The chemical problem at this site on a bacterial glutaredoxin is a mixed surface. A strand offers backbone groups that need hydrogen-bond partners, and beside it lies a hydrophobic patch rimmed with charges. The binder, a nanobody, has to cover the greasy part without leaving polar groups buried and unpaired.

Target sequence: MKKFTIYTTNVCPYCVRAKALFDRKGFAYDELNAEDAKIREEMLAKSGGMRTVPQIFLGHIHIGGCDELYALEKDGKLDGMVEG

Starting nanobody: QVQLVETGGGLVQPGGSLRLSCTASGFTFDDLSENWVRQAPGKGLEWLSSIHQEVNLILYADSVKGRFTISRDNAKNTLYLQMNSLQPDDTAVYFCAKGPGIMNIRTMQYWGQGTQVTVSS

The two are predicted to dock like this:
Amino acid sequence: MKKFTIYTTNVCPYCVRAKALFDRKGFAYDELNAEDAKIREEMLAKSGGMRTVPQIFLGHIHIGGCDELYALEKDGKLDGMVEG
Amino acid sequence: QVQLVETGGGLVQPGGSLRLSCTASGFTFDDLSENWVRQAPGKGLEWLSSIHQEVNLILYADSVKGRFTISRDNAKNTLYLQMNSLQPDDTAVYFCAKGPGIMNIRTMQYWGQGTQVTVSS
């Protein structure tokens, strides 16, 4: 199964909501805290300059933020992408 | 030297169909999404569709869902966009693009030169 990476900050309601979906679905993920400047620069480079959190990746695929993650789940796409 | 080349554009009457092709060359194995994007006269870029075969993902923008179909031929390393029920507001330059993002034009790293589609009576 493929693993997510989520970029977060300490206070981020949308990050909490995204992680809740990961937990509910049993999806594996790594969390990177973008309050660290080096991690924030990595997030910006990988997301094409997006400064907001969360930023979510599945492997090297850029999913987007919380809204995009939930849209893929609503459309029934996430399980197939993870199992790939 | 990586290259994407679109073909298949042209003039078509309203209600008509066209199939666009995008042939990729110079790419070694990659795990990038493949995308169709268009730019209507005087407007910005609009994402239309993504395909990512490694994760079995196909997506469409609401504006084209049901009318356009993305596909690819792995043997020819060619991406397709079948466009049906074309209307004048589908007139645009159509680009294929590759990158790590799905739906996200800002992460698309490789672009073709575009092919003009004109829908007019």
């Amino acid at each position: 199964m493929k693993k997510f990476t989520i970029y977060t900050t300490n206070v981020c309601p949308y990050c909490v909501r995204a992680k809740a979906l990961f937990d509910r679905k049993g999806f594996a993920y790594d969390e990177l805290n973008a309050e660290d400047a080096k991690i924030r620069e990595e997030m910006l480079a990988k997301s094409g300059g997006m400064r907001t959190v969360p930023q979510i990746f599945l492997g090297h695929i850029h999913i987007g933020g919380c809204d995009e993650l939930y849209a893929l789940e609503k459309d029934g796409k996430l399980d197939g992408m993870v199992e790939g | 030297q990586v290259q994407l080349v679109e073909t298949g554009g042209g003039l078509v009457q309203p209600g008509g169909s066209l199939r666009l092709s995008c042939t990729a060359s110079g790419f070694t194995f990659d795990d990038l999404s493949e995308n169709w994007v268009r730019q209507a006269p005087g407007k910005g870029l609009e994402w239309l569709s993504s395909i990512h075969q490694e994760v079995n993902l196909i997506l469409y923008a609401d504006s084209v869902k049901g009318r356009f179909t993305i596909s690819r031929d792995n043997a020819k390393n060619t991406l397709y966009l079948q466009m049906n029920s074309l209307q004048p507001d589908d007139t645009a330059v159509y680009f294929c693009a590759k990158g790590p993002g799905i739906m996200n034009i800002r992460t698309m790293q490789y672009w073709g030169q575009g092919t003009q589609v004109t829908v007019s009576s």

Numbering runs sequentially along each chain and follows no antibody scheme. All structures and outcomes here are computed, and none has been confirmed by experiment.

At the start, the binder's CDR3 pairs with the backbone of target H62, while CDR2 covers target I61, L72 and M81. Each round edits the reference, meaning the best design so far.

## Round 1: L32I and G101D

Binder L32, in CDR1, has no consistent target contact, and G101, in CDR3, grazes target H62. Predicted binding by this variant falls far behind that of the reference. No reliable pose emerges. A side chain at 101 may crowd the backbone pairing, though L32I could also contribute.

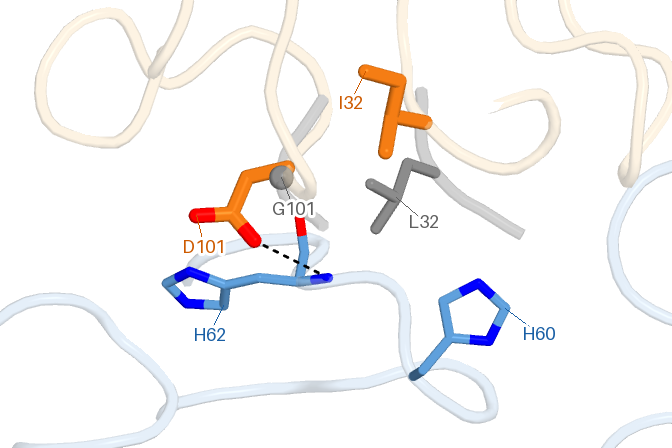
Binder G101D and L32I near target H60 and H62, with old side chains gray, new ones orange and target residues blue. Dashes in these pictures mark polar contacts in a single prediction; the discussion ignores those that don't recur across predictions.

## Round 2: L57P and G101R

Binder L57, in CDR2, rests on target K77 and M81, while G101 skims target H62. We'd expect this variant to bind far more weakly than the reference. Its placement is uncertain. Proline could distort CDR2, or arginine might not fit where glycine sits.

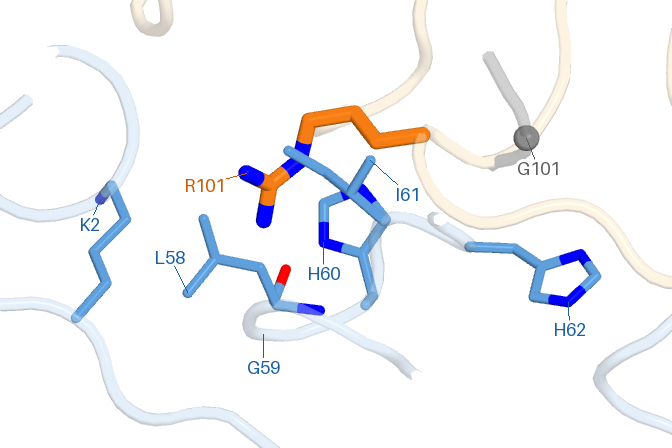
Binder G101R, overlaid on the earlier pose, near target H60, I61 and H62.

## Round 3: L57D and P100R

Binder L57 lies against target K77 and M81, and P100, in CDR3, shares a backbone hydrogen bond with target H62. The computed consequence for complex formation is a large loss. There is no trustworthy pose to inspect. Putting a carboxylate against methionine is plausibly costly, but so might be the long arginine.

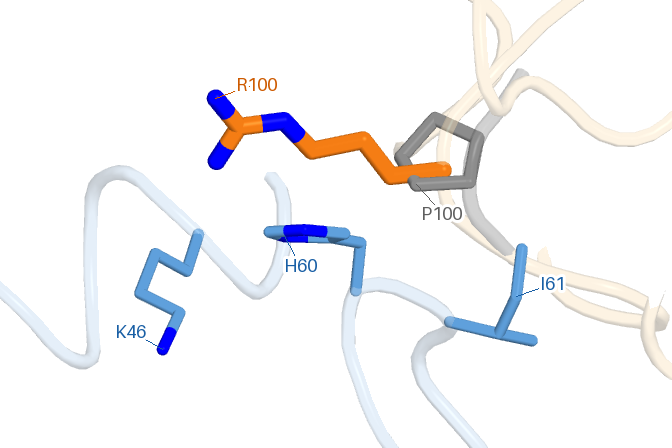
Binder P100R beside target K46, H60 and I61.

## Round 4: H52N and I105V

Binder H52, in CDR2, leans on target I61, while I105, in CDR3, makes no lasting contact. The pair looks neutral for predicted binding and is not kept. N52 only brushes target I61, and V105 stays unengaged. Binder I58 gains a backbone hydrogen bond to target K77 as binder I102 leaves target L72, so gains and losses may cancel.

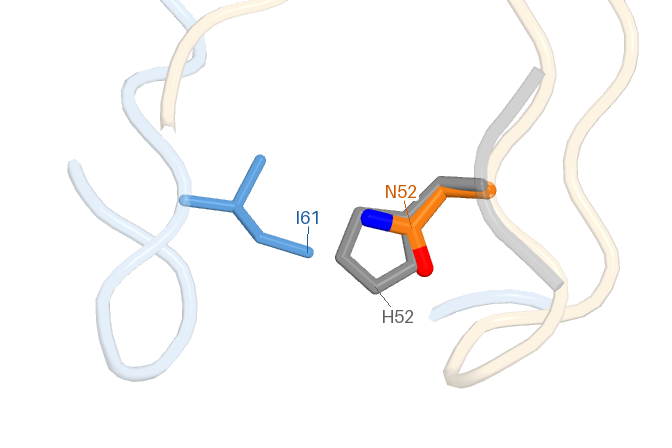
Binder H52N next to target I61.

## Round 5: R106N

Binder R106, in CDR3, hydrogen-bonds to the backbone of target G48. Under R106N, modelled affinity holds steady, and the reference stays. Asparagine rests against that glycine without the bond, suggesting that arginine's charge and reach are dispensable.

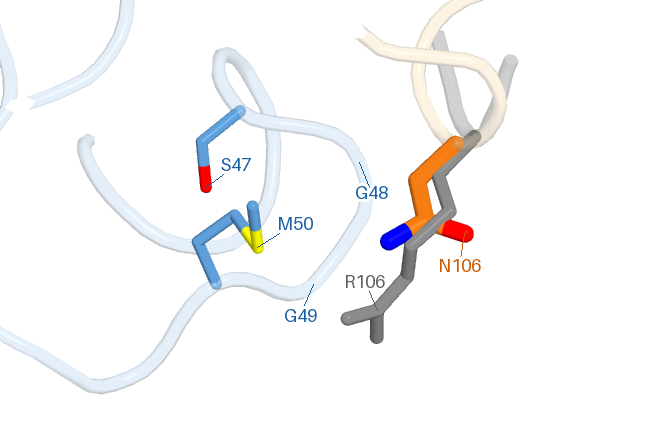
Binder R106N beside target S47, G48, G49 and M50.

## Round 6: N104T

Binder N104, in CDR3, both touches and hydrogen-bonds to target H62. Predicted binding resembles that of the reference, which is retained. Threonine keeps the packing but drops the bond, while binder M103 reaches target L72, perhaps compensating.

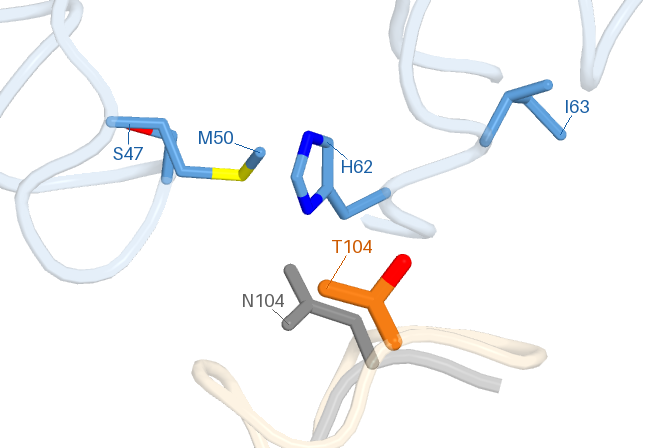
Binder N104T among target S47, M50, H62 and I63.

## Round 7: G101H and N104L

Both binder positions meet target H62, G101 lightly and N104 through packing and a hydrogen bond. We'd expect much weaker binding than the reference's. The variant cannot be placed with confidence. Three different replacements of G101 now accompany this result, hinting that the loop needs glycine's size or flexibility, although none comes as a lone edit.

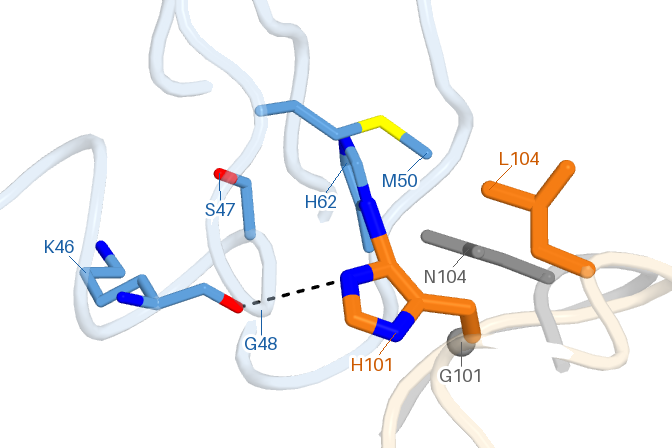
Binder G101H and N104L near target S47, M50 and H62.

## Round 8: L57V and P100N

Binder L57 contacts target K77 and M81, and P100 pairs with the backbone of target H62. The computed effect on complex formation is a gain, and both edits enter the reference.

V57 keeps its contact with target M81. N100 preserves the pairing and adds a hydrogen bond to the backbone of target H60. Elsewhere, the backbone of binder I58 bonds to target K77, framework K65 forms a salt bridge with target D75, and binder I102 trades target L72 for I61. The added polar contacts may explain the gain, but neither edit can be credited alone.

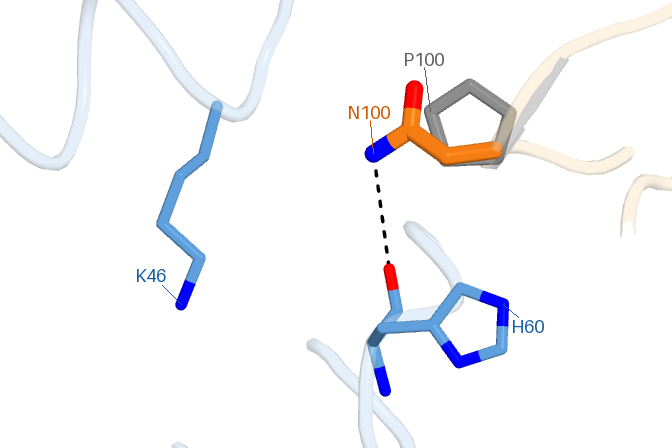
Binder P100N beside target K46 and H60.

## Round 9: E54Q and I102K

Binder E54, in CDR2, lightly touches target K2 and G84. Binder I102 sits against target I61 and I63 and pairs with the H62 backbone. These edits seem to hurt predicted binding badly and are dropped. No dependable pose remains. Burying lysine's charge among hydrophobic residues is the likelier cause, although E54Q is not cleared.

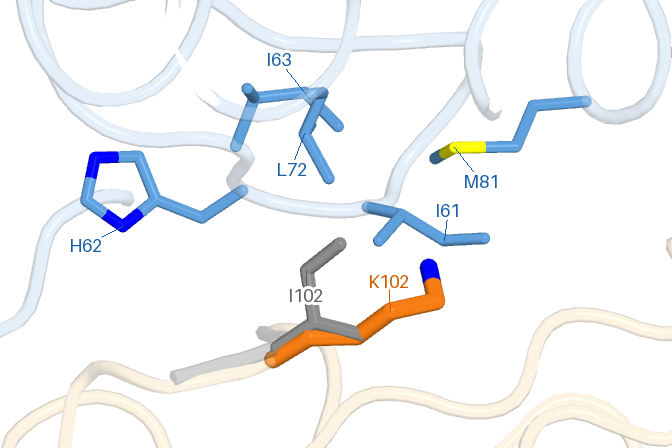
Binder I102K, overlaid on the earlier pose, among target I61, H62, I63, L72 and M81.

## Round 10: I58V and L59P

In the binder's CDR2, I58 bonds through its backbone to target K77, and L59 covers target L72 and K77. With these edits, modelled affinity drops steeply. The pose is unresolved. Proline removes a backbone NH along with leucine's reach and may disrupt this stretch, but its effect cannot be separated from that of I58V.

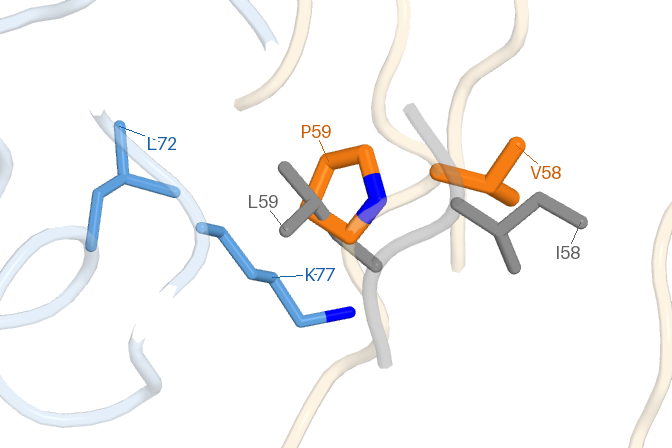
Binder L59P and I58V beside target L72 and K77.

## Round 11: R106N and T107Y

In the binder's CDR3, R106 now lies against target G48 and M50, and T107 against target S47 and H62. Predicted binding trails that of the reference. N106 disengages, Y107 meets target M50, H62 and G64, and binder N104 loses its hold on target H62. Since R106N alone is neutral in the earlier background, tyrosine's bulk is the likelier problem.

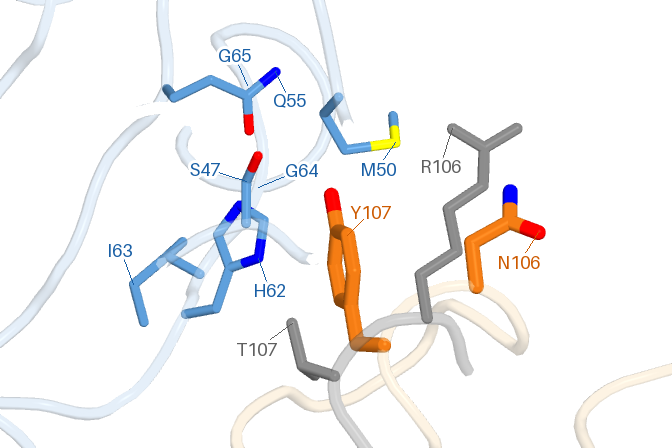
Binder T107Y and R106N near target S47, M50, H62 and G64.

## Round 12: N100I and T107G

Binder N100 bonds to the backbones of target H60 and H62, while T107 touches target S47 and H62. We'd expect weaker binding than the reference's. I100 keeps the backbone pairing and leans on target H62, but lacks the H60 bond. G107 loses contact, and binder N104 and R106 release target H62 and G48 respectively. Threonine may therefore brace its neighbors.

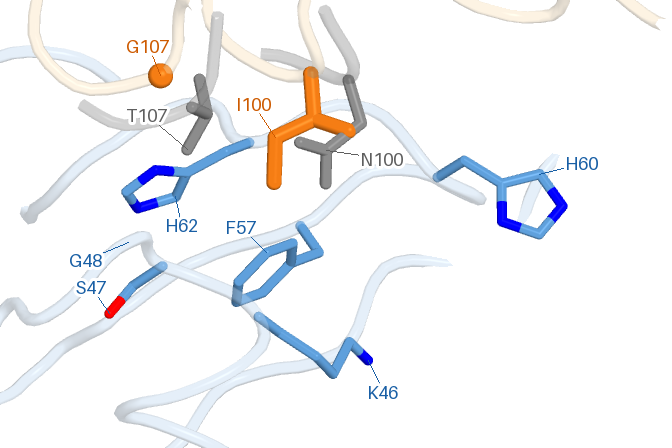
Binder N100I and T107G near target S47, G48, H60 and H62.

## Round 13: R106T

Binder R106 rests on the target loop at G48 and M50. The computed result is a gain in complex formation, and R106T is carried forward. Threonine retains both contacts and hydrogen-bonds to the backbone of target S47. Binder E54 gains a salt bridge to target K2, I102 reaches target M81, and T107 bonds to target H62, although I102 and N104 each lose a bond to that histidine. A short hydroxyl side chain may fit this loop better than arginine or asparagine.

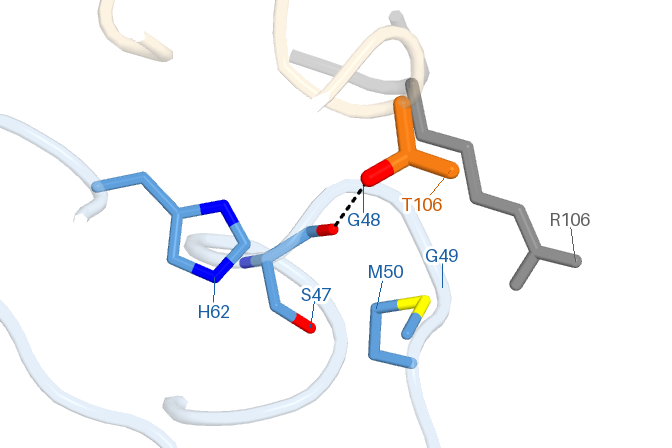
Binder R106T beside target S47, G48, M50 and H62.

## Round 14: N100I and N104T

Binder N100 now has only its backbone pairing with target H62. Binder N104 touches that histidine and bonds to the backbones of target H62 and I63. The pair seems to help predicted binding, and both edits join the reference.

I100 keeps the pairing while nestling against target H60 and H62. T104 touches and hydrogen-bonds to target H62, and binder I102 regains its backbone bond there. Earlier, N104T is neutral alone and N100I loses alongside T107G, so the benefit may depend on their combination or on the threonines at 106 and 107.

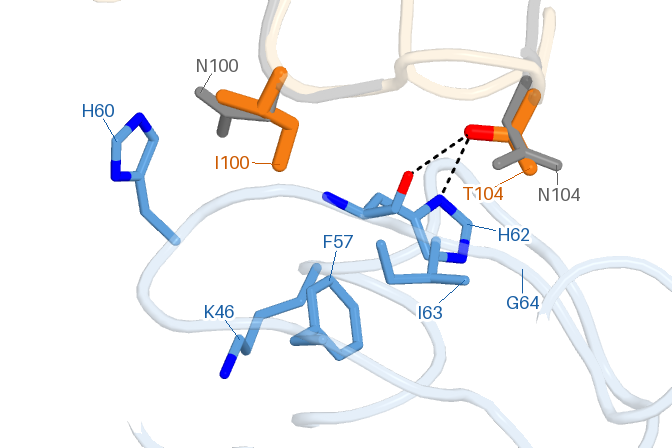
Binder N100I and N104T among target F57, H60, H62 and I63.

## Round 15: V57L and T107S

Binder V57 contacts target K77 and M81, while T107 touches target S47 and H62 and bonds to the latter. With these edits, modelled affinity goes down. Both new residues keep those contacts, so their immediate partners don't explain the loss. Binder I102 leaves target M81 and T104 loses its bond to target H62, suggesting a subtle shift that either edit could cause.

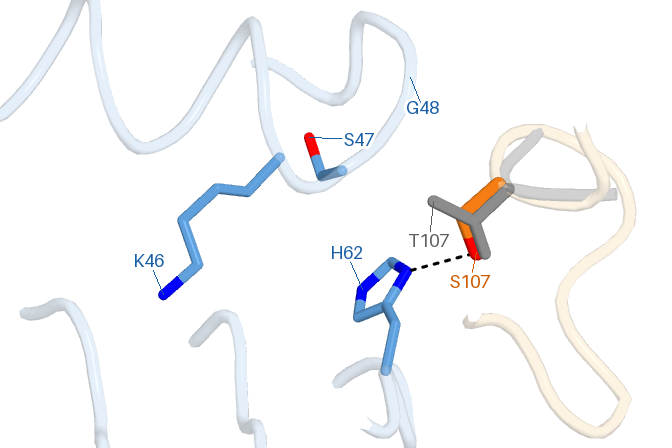
Binder T107S beside target K46, S47, G48 and H62.

## Round 16: T107G

Binder T107 sits against target S47 and H62, hydrogen-bonded to the histidine. Predicted binding by the T107G variant lags far behind the reference's. Glycine holds no contact, binder T104 comes off target H62, and I102 comes off target M81. This lone edit supports the idea that T107 both grips the target and organizes CDR3.

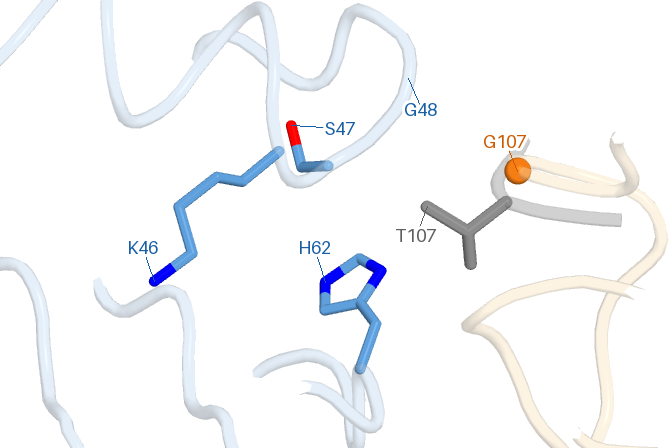
Binder T107G beside target K46, S47, G48 and H62.

## The final design

The best design is the one from round 14, carrying L57V, P100I, N104T and R106T relative to the start. Its predicted binding is far better than the starting nanobody's, and its interface is confidently modelled.

Final sequence: QVQLVETGGGLVQPGGSLRLSCTASGFTFDDLSENWVRQAPGKGLEWLSSIHQEVNVILYADSVKGRFTISRDNAKNTLYLQMNSLQPDDTAVYFCAKGIGIMTITTMQYWGQGTQVTVSS

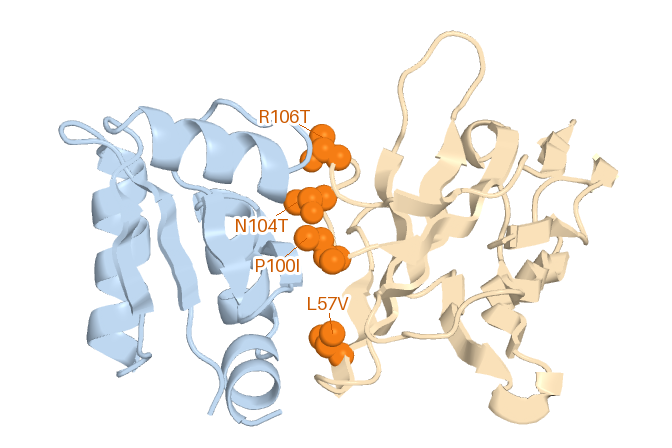
The final complex, with the target pale blue, the binder pale orange and side chains that differ from the start as orange spheres.

## What this target wants

The predictions favor a CDR3 built around target H62. Isoleucines at binder 100 and 102 pair with its backbone, the first covering target H60 and H62 and the second target I61 and M81, with glycine retained between them. Threonines at binder 104, 106 and 107 supply compact packing and hydrogen bonds around target H62 and S47, with single-edit evidence of benefit at 106 and 107.

In CDR2, the favored design lays aliphatic V55, V57 and L59 across target I61, M81 and L72. At the rim, binder E54 and K65 complement the charges of target K2 and D75.

The predictions most directly disfavor removing the side chain at binder 107. On the weaker evidence of paired edits, they also argue against tyrosine or serine there, replacing G101, putting charge at 57 or 102, and introducing proline at 57 or 59.